User: The target is a BFN domain-containing protein from unclassified Candidatus Bathyarchaeota.

Target sequence: MEESVKVQISGIAQVNTPYGPASALLLEDDRERVLIIVVGGMEASSIAAAVRGIQLPAPNTHDFMMKVLDGLNVKVKRGEVYDLQSNRFLAKIVVESSEGEVEVEGRPSDIIALTVRAGADIYVTEDVMERASIEKSVLLREAEEAAKTATEVEKGEEEEY

Starting minibinder: QLEENEFDGYPATINIPSAEEAERKMEALRRAGYELSEPSRAEAGGYIYEIVTYRDENDRRHLEIYAIPIQ

Predicted starting complex, target first:
């Protein structure tokens, strides 16, 4: 039984790991929860290009896969991150062909790269968001505190007795 | 506009370190002259998150996120 929420890509960040550099996608829902998914650097760059609408000089693997789907009249309906097992997020893409709907599992990075290129929505199950997301306010605490302090100074000056 | 290495308009770096490595990294930043904020903290998805900010060499507020595995 899966309840899911729609997310947007709100950030792409460099990740330093004990095994070398990587990247992360930051996926944000409409309740300001942020899910951080570690992905490969090349996959993050592919996603960034798609989100920005940048046409690469030569098609990459994700561009090519979209051309194959288009040539077969297969439509991407959505991407979904549906589980977290042993620090690995599990994802699937839902497609529609002339023979019906098909779900295909894959890496979150590939699922998201294709879903964005198709202009389809990305979903995360509520269970995954509850277990693994961070409140956006926790990520931005210092910037919010600085803004609040400036406002409090202005209000104190205006409210002098 | 989604920029690489940014979150919500702030330059951002994520680290997946041990607790000791996180402390060493923060100490290295302080020795380099950066003034770190007090950490924000959260626990999710098998990590303890510690988030600090500092003004980087471009005078922008940088988010430094430490995702420290619990196990």
């Amino acid at each position: 039984m899966e309840e899911s929420v729609k997310v947007q890509i709100s950030g792409i960040a460099q990740v330093n790991t004990p095994y070398g550099p990587a990247s992360a996608l930051l996926l944000e829902d409409d309740r300001e929860r942020v899910l951080i998914i570690v992905v490969g650097g090349m996959e993050a760059s592919s996603i960034a290009a798609a989100v920005r609408g940048i046409q690469l000089p030569a098609p990459n693997t994700h561009d090519f896969m979209m051309k194959v789907l288009d040539g077969l009249n297969v439509k991407v309906k959505r991407g979904e991150v549906y589980d977290l097992q042993s620090n690995r997020f599990l994802a699937k893409i839902v497609v529609e062909s002339s023979e019906g709907e098909v779900e295909v599992e894959g890496r979150p990075s590939d699922i998201i790269a294709l879903t964005v290129r198709a202009g389809a929505d990305i979903y995360v199950t509520e269970d995954v968001m509850e277990r693994a997301s961070i409140e956006k306010s926790v990520l931005l605490r210092e910037a919010e505190e600085a803004a609040k302090t400036a406002t409090e100074v202005e209000k104190g000056e205006e409210e002098e007795y | 506009q989604l920029e690489e290495n940014e979150f919500d308009g702030y330059p951002a770096t994520i680290n997946i370190p041990s607790a000791e490595e996180a402390e060493r990294k923060m100490e290295a930043l302080r020795r380099a002259g950066y003034e770190l904020s007090e950490p924000s903290r959260a626990e999710a998805g098998g990590y303890i998150y510690e988030i600090v900010t500092y003004r980087d060499e471009n005078d922008r507020r940088h988010l430094e996120i430490y995702a420290i595995p619990i196990q």

Model: All structures and binding changes here come from computational predictions for each variant, not from measurements.

User: The first candidate has lysine in place of Asn15 and arginine in place of Glu38. The binder's Asn15 hydrogen-bonds to target Asn16, while Glu38 has no steady contact. What happens?

Model: Computed binding goes down sharply. Lys15 only grazes target Asn16, and Arg38 hardly reaches target Ala146. The lost hydrogen bond may matter, but the edits' effects can't be separated. The starting design remains the baseline.

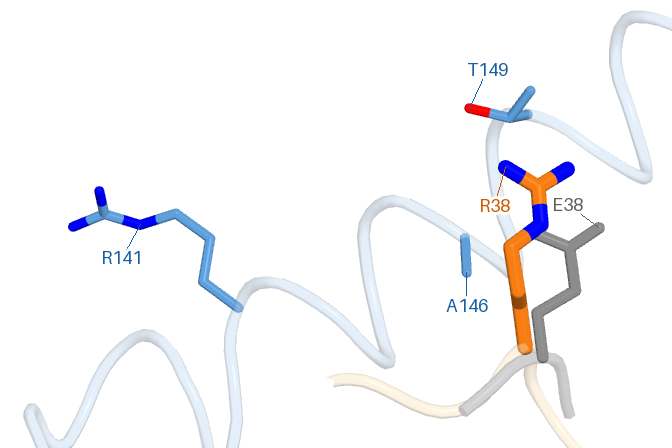
Arginine in place of Glu38 near target Arg141, Ala146 and Thr149, with the old side chain gray, the new one orange and target residues blue. These views use one predicted model apiece and draw its polar contacts as dashes; only those that persist from model to model count as bonds in the text.

User: What about isoleucine in place of Leu2? This loop leucine rests on target Ser10, Gly11, Ile12 and Val51, with a backbone hydrogen bond to Arg52.

Model: Predicted binding is reduced. Ile2 keeps target Gly11, Val51 and Arg52, but trades Ser10 and Ile12 for Ile9. Branching nearer the backbone probably suits this patch less well.

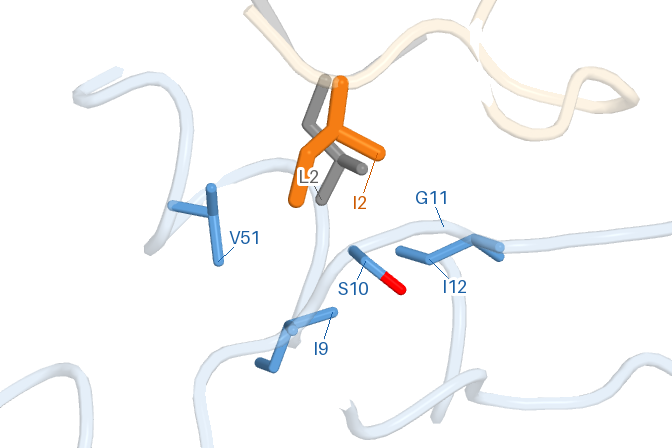
Isoleucine in place of Leu2, beside target Ile9 to Ile12 and Val51.

User: And leucine in place of Ile51, which sits on the binder's fourth strand against target Leu139?

Model: That is expected to be a much weaker binder. Leu51 still meets target Leu139, but the binder's Phe7 and Tyr10 lose packing, and its Ile14 loses a backbone hydrogen bond to target Gln14. The altered shape may shift how the whole sheet sits.

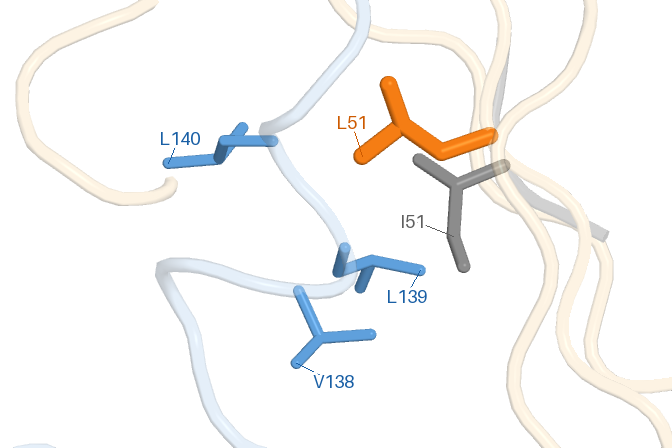
Leucine in place of Ile51, with target Val138, Leu139 and Leu140.

User: Take asparagine in place of Ile14. On the second strand, Ile14 packs against target Ala13 and Val15 and pairs its backbone with Gln14 and Asn16.

Model: It is expected to reduce affinity greatly, and no reliable bound arrangement emerges. A polar side chain probably cannot provide the hydrophobic packing that supports this strand pairing.

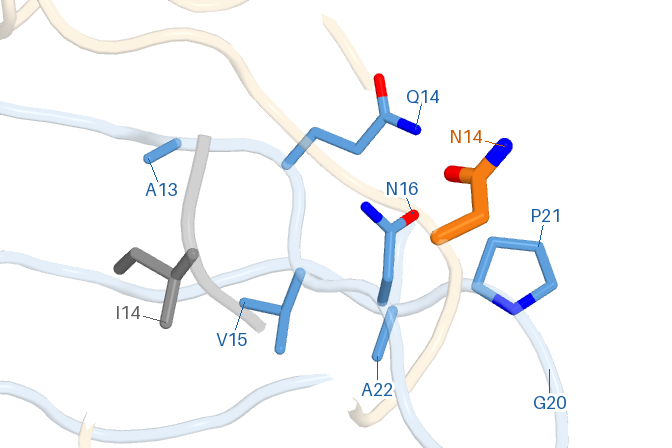
Asparagine in place of Ile14, laid onto the earlier pose, near target Ala13 to Asn16.

User: Suppose we combine lysine in place of Tyr49 with leucine in place of Ile51. These fourth-strand residues lie against target Ile134 and Leu139, respectively.

Model: Computed binding falls steeply, and the binder's placement becomes uncertain. A charge beside target Ile134 is plausibly unfavorable, but Leu51 already does badly alone, so lysine's share is unknown.

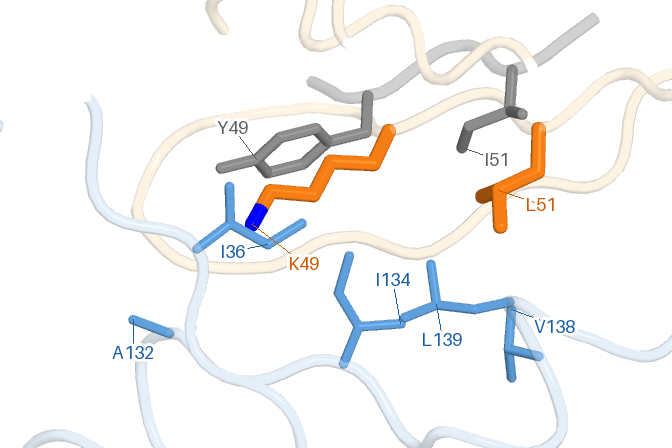
Lysine in place of Tyr49 and leucine in place of Ile51, near target Ile134, Val138 and Leu139.

User: How about phenylalanine in place of Ile14, with glycine in place of Pro39? Ile14 lies on target Ala13 and Val15, and the loop proline just brushes target Arg141.

Model: The pair is expected to hurt. Phe14 keeps that packing and reaches target Leu26, but loses the backbone bond to Gln14. Gly39 has no steady contact. The ring may strain the strand pairing, or glycine may loosen the loop.

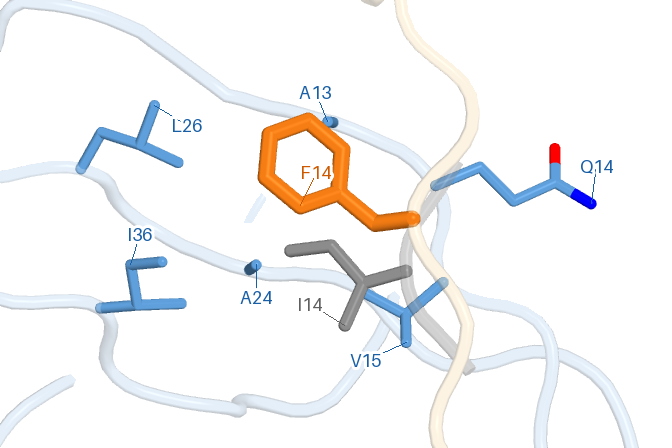
Phenylalanine in place of Ile14, among target Ala13, Val15, Leu26 and Ile36.

User: What does asparagine in place of Thr53 do? The fourth-strand threonine leans on target Glu142.

Model: Predicted binding is essentially unchanged. Asn53 hydrogen-bonds to the backbone of target Glu142, perhaps swapping one modest contact for another. The baseline keeps threonine.

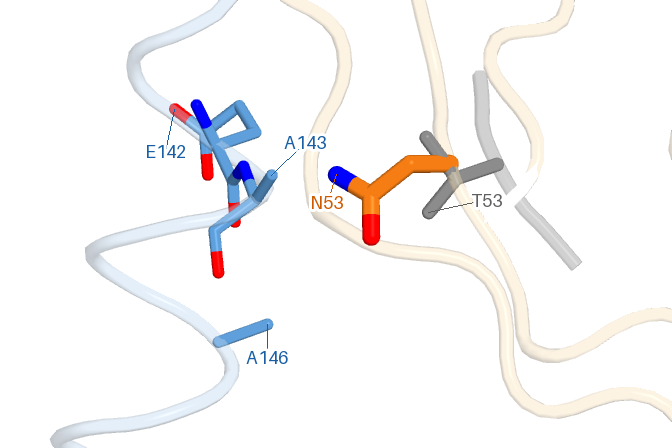
Asparagine in place of Thr53, near target Glu142, Ala143 and Ala146.

User: And methionine in place of Pro39, which has only that glancing contact with target Arg141?

Model: Computed binding goes down a long way. Met39 also just skims target Arg141, and the binder's neighboring Ser40 stops packing against target Val138. Proline's rigid ring may help position this stretch of backbone.

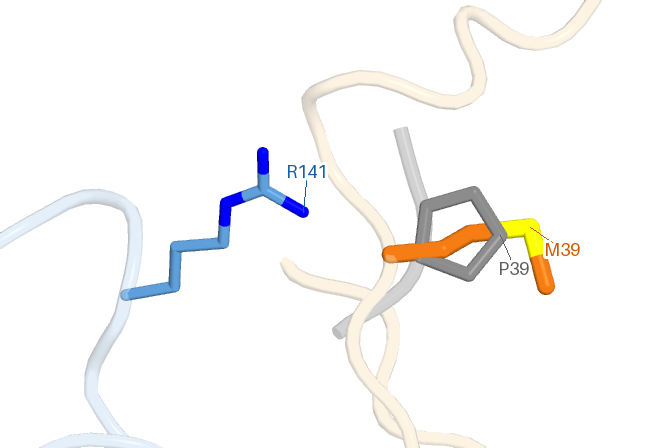
Methionine in place of Pro39, beside target Arg141.

User: Consider glutamine in place of Phe7. This first-strand ring sits among target Ser10, Leu26, Val34, Lys136, Leu139 and Leu140.

Model: It is expected to be a far weaker binder, with no dependable pose. The ring likely anchors the binder in a largely hydrophobic pocket that a flexible, polar glutamine fills poorly.

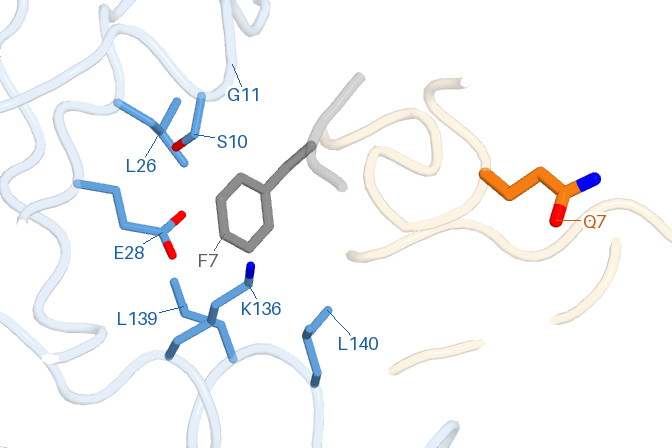
Glutamine in place of Phe7, laid onto the earlier pose, near target Leu26, Lys136, Leu139 and Leu140.

User: What about histidine in place of Asn15, the second-strand residue that hydrogen-bonds to target Asn16?

Model: Predicted binding is improved, and this becomes the baseline. His15 keeps the hydrogen bond and also packs against target Asn16, although the binder's Ser40 loses its bond to target Val138. The ring seems to add contact surface while preserving a polar link that the earlier lysine lacks.

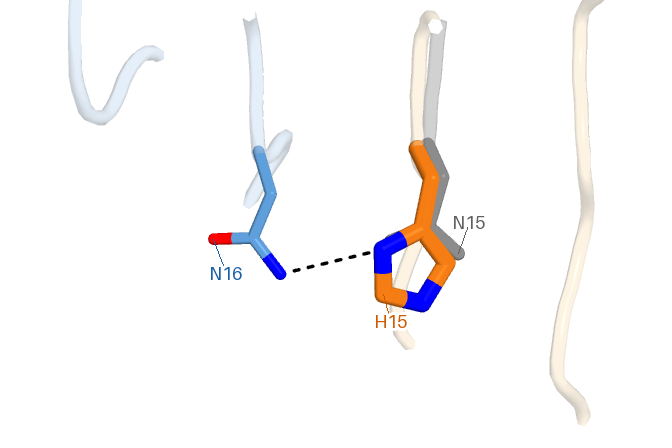
Histidine in place of Asn15, beside target Asn16.

User: With His15 carried forward, take isoleucine in place of Pro39. The proline has no steady target contact in this baseline.

Model: The edit is expected to hurt considerably. Ile39 finds no steady partner either. The binder's Arg61 gains a salt bridge to target Glu142, but its His15 and Tyr10 lose packing. Again, proline's role looks structural.

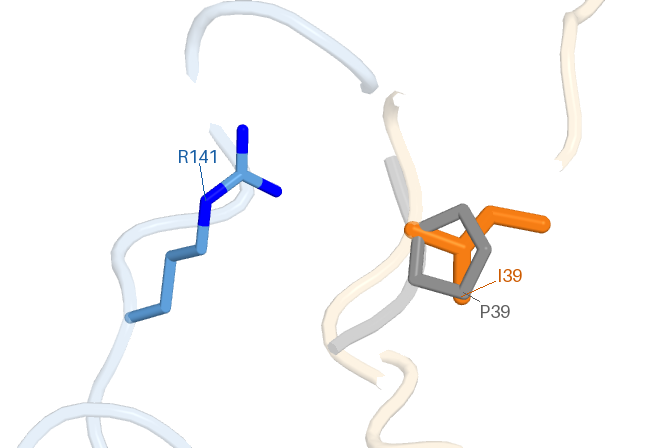
Isoleucine in place of Pro39 near target Arg141, with the old binder laid onto the new pose.

User: And proline in place of Gly45? This loop glycine forms a backbone hydrogen bond with target Arg131.

Model: Computed binding drops heavily. Pro45 packs against target Leu84, Arg131 and Ala132, but the hydrogen bond is gone. Proline has no amide hydrogen to donate and restricts the backbone, which probably outweighs the added packing.

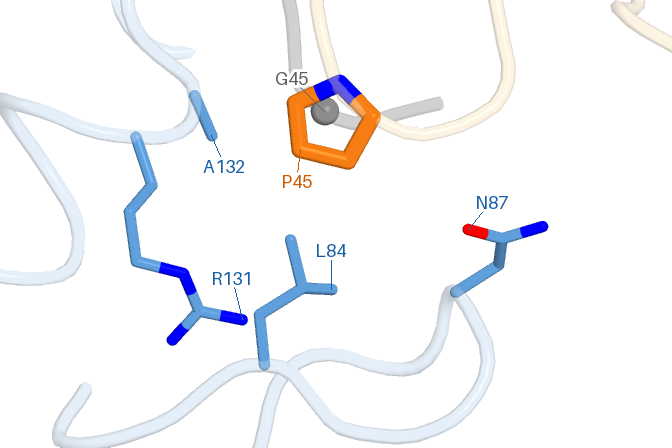
Proline in place of Gly45, near target Leu84, Asn87, Arg131 and Ala132.

User: What happens with threonine in place of Leu36, a loop residue with no steady target contact?

Model: Predicted binding is reduced. Thr36 stays clear of the target too, yet the binder's Leu2 and Glu3 lose their bonds to target Arg52. Local contacts don't explain this; leucine may support the binder's own fold.

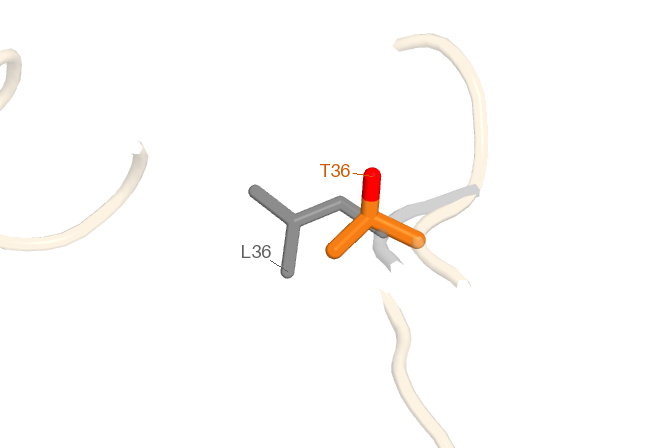
Threonine in place of Leu36, with no target residue close enough to be drawn.

User: How does isoleucine in place of Ala42 fare? This third-strand alanine lightly touches target Ile134 and Val138.

Model: It is expected to reduce affinity substantially. Ile42 packs against target Ile134, but the binder's Ser40 loses its packing on target Val138. The extra bulk may wedge the surfaces apart.

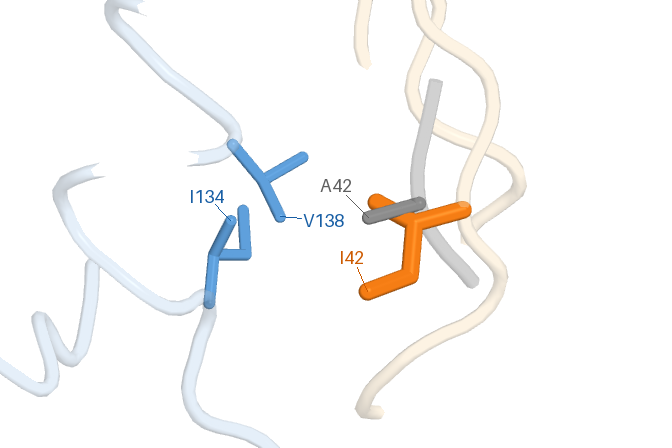
Isoleucine in place of Ala42, facing target Ile134 and Val138.

User: And leucine in place of Ala42, beside the same two target residues?

Model: Computed binding again goes down sharply. Leu42 reaches target Ile134, while the binder's Glu3 loses its salt bridge to target Arg52 and its Tyr10 leaves target Ala143. Since both shapes do badly, size is the likelier problem.

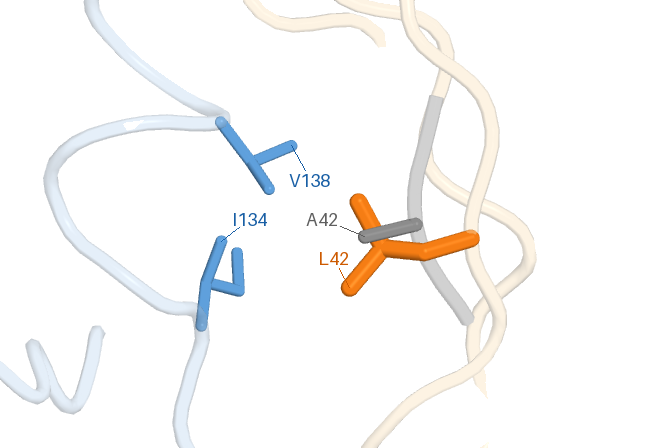
Leucine in place of Ala42, facing target Ile134 and Val138.

User: Another candidate has tryptophan in place of Glu6 and threonine in place of Glu38. First-strand Glu6 pairs its backbone with target Ile12, and Glu38 grazes target Glu142.

Model: Predicted binding is greatly reduced. Trp6 loses the backbone bond and only skims target Ser10 and Gly11, while Thr38 has no steady contact. Disrupted strand pairing is a plausible cause, though neither edit is seen alone.

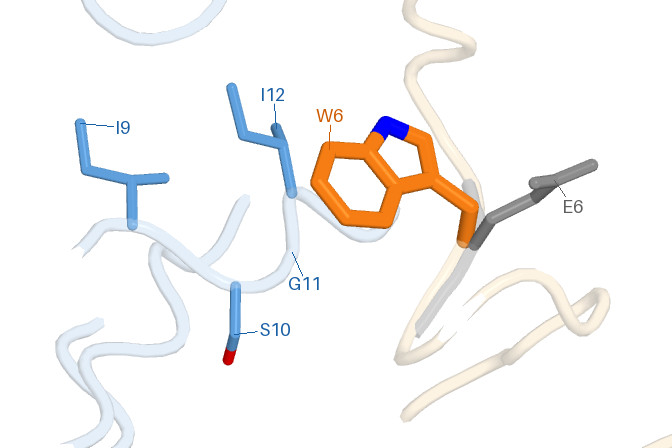
Tryptophan in place of Glu6, near target Ile9 to Ile12.

User: What about glutamine in place of Leu2? In this baseline, leucine covers target Gly11, Ile12 and Val51, and its backbone bonds to Arg52.

Model: That is expected to be a much weaker binder. Gln2 retains just a faint contact with target Arg52, and the binder's Glu3 loses its salt bridge there. Given the milder loss with isoleucine, both hydrophobicity and shape appear to count.

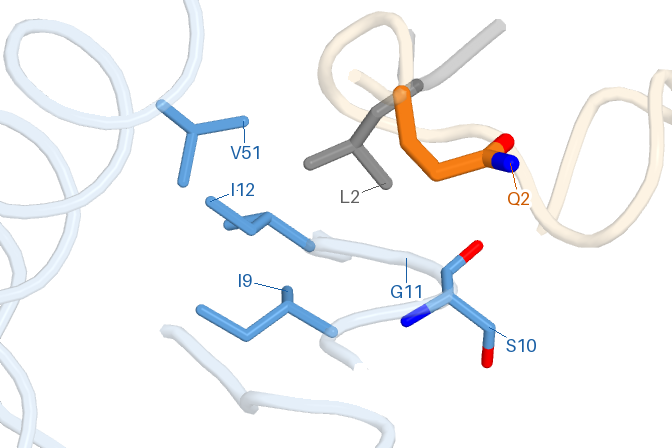
Glutamine in place of Leu2, beside target Ile9 to Ile12 and Val51.

User: Take methionine in place of Glu4, with alanine in place of Pro11. Glu4, in a loop, rests on target Ala48, and second-strand Pro11 has no steady contact.

Model: Together they are expected to enhance affinity, and both join the baseline. Met4 spreads across target Ile12, Ala44, Ser45 and Ala48. Ala11 has no steady contact itself, but the binder's adjacent Ala12 now packs on target Ala13 and pairs its backbone with Gln14. Methionine may suit this mostly nonpolar patch, and removing proline may free the strand to pair, but the credit can't be divided.

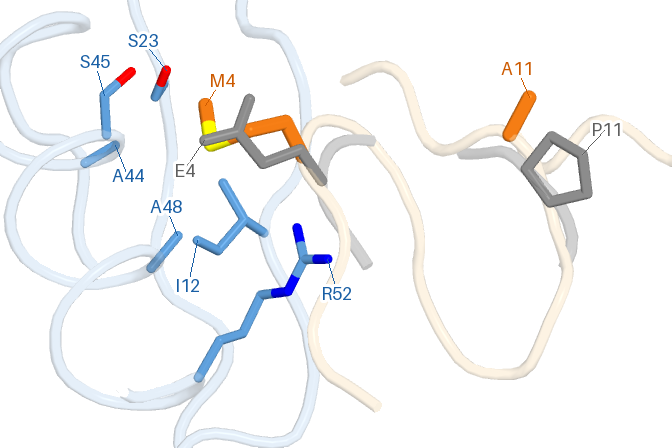
Methionine in place of Glu4 and alanine in place of Pro11, with target Ile12, Ala44, Ser45 and Ala48.

User: Which design is best overall, and what does this target want?

Model: The best carries Met4, Ala11 and His15. It is expected to be a much stronger binder than the start, with a confidently modelled interface.

Final sequence: QLEMNEFDGYAATIHIPSAEEAERKMEALRRAGYELSEPSRAEAGGYIYEIVTYRDENDRRHLEIYAIPIQ

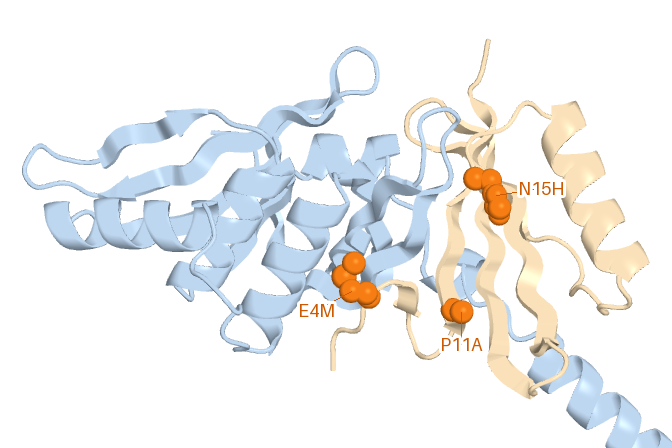
The final complex, with the target pale blue, the binder pale orange and side chains that differ from the start as orange spheres.

The predictions favor backbone pairing along the target's Ile12 to Asn16 strand, supported by closely fitting hydrophobic side chains. On the binder, that means Leu2 against target Ile12 and Val51, Phe7 among target Leu26, Leu139 and Leu140, Ile14 over target Ala13 and Val15, and Ile51 on target Leu139, with Tyr49 covering target Ile134.

They also favor histidine at binder position 15, although its contact with target Asn16 is not steady in the final complex, and Met4 together with Ala11. Elsewhere in the binder, they favor keeping Ala42 small, Gly45 free to bond with target Arg131, and Pro39 and Leu36 intact despite their minimal contact. Position 53 tolerates threonine or asparagine.

They disfavor polar residues at binder positions 2, 7 and 14, bulk at 42, and even leucine–isoleucine swaps at 2 and 51. Extra packing is a poor trade in these models when it disturbs the existing fit.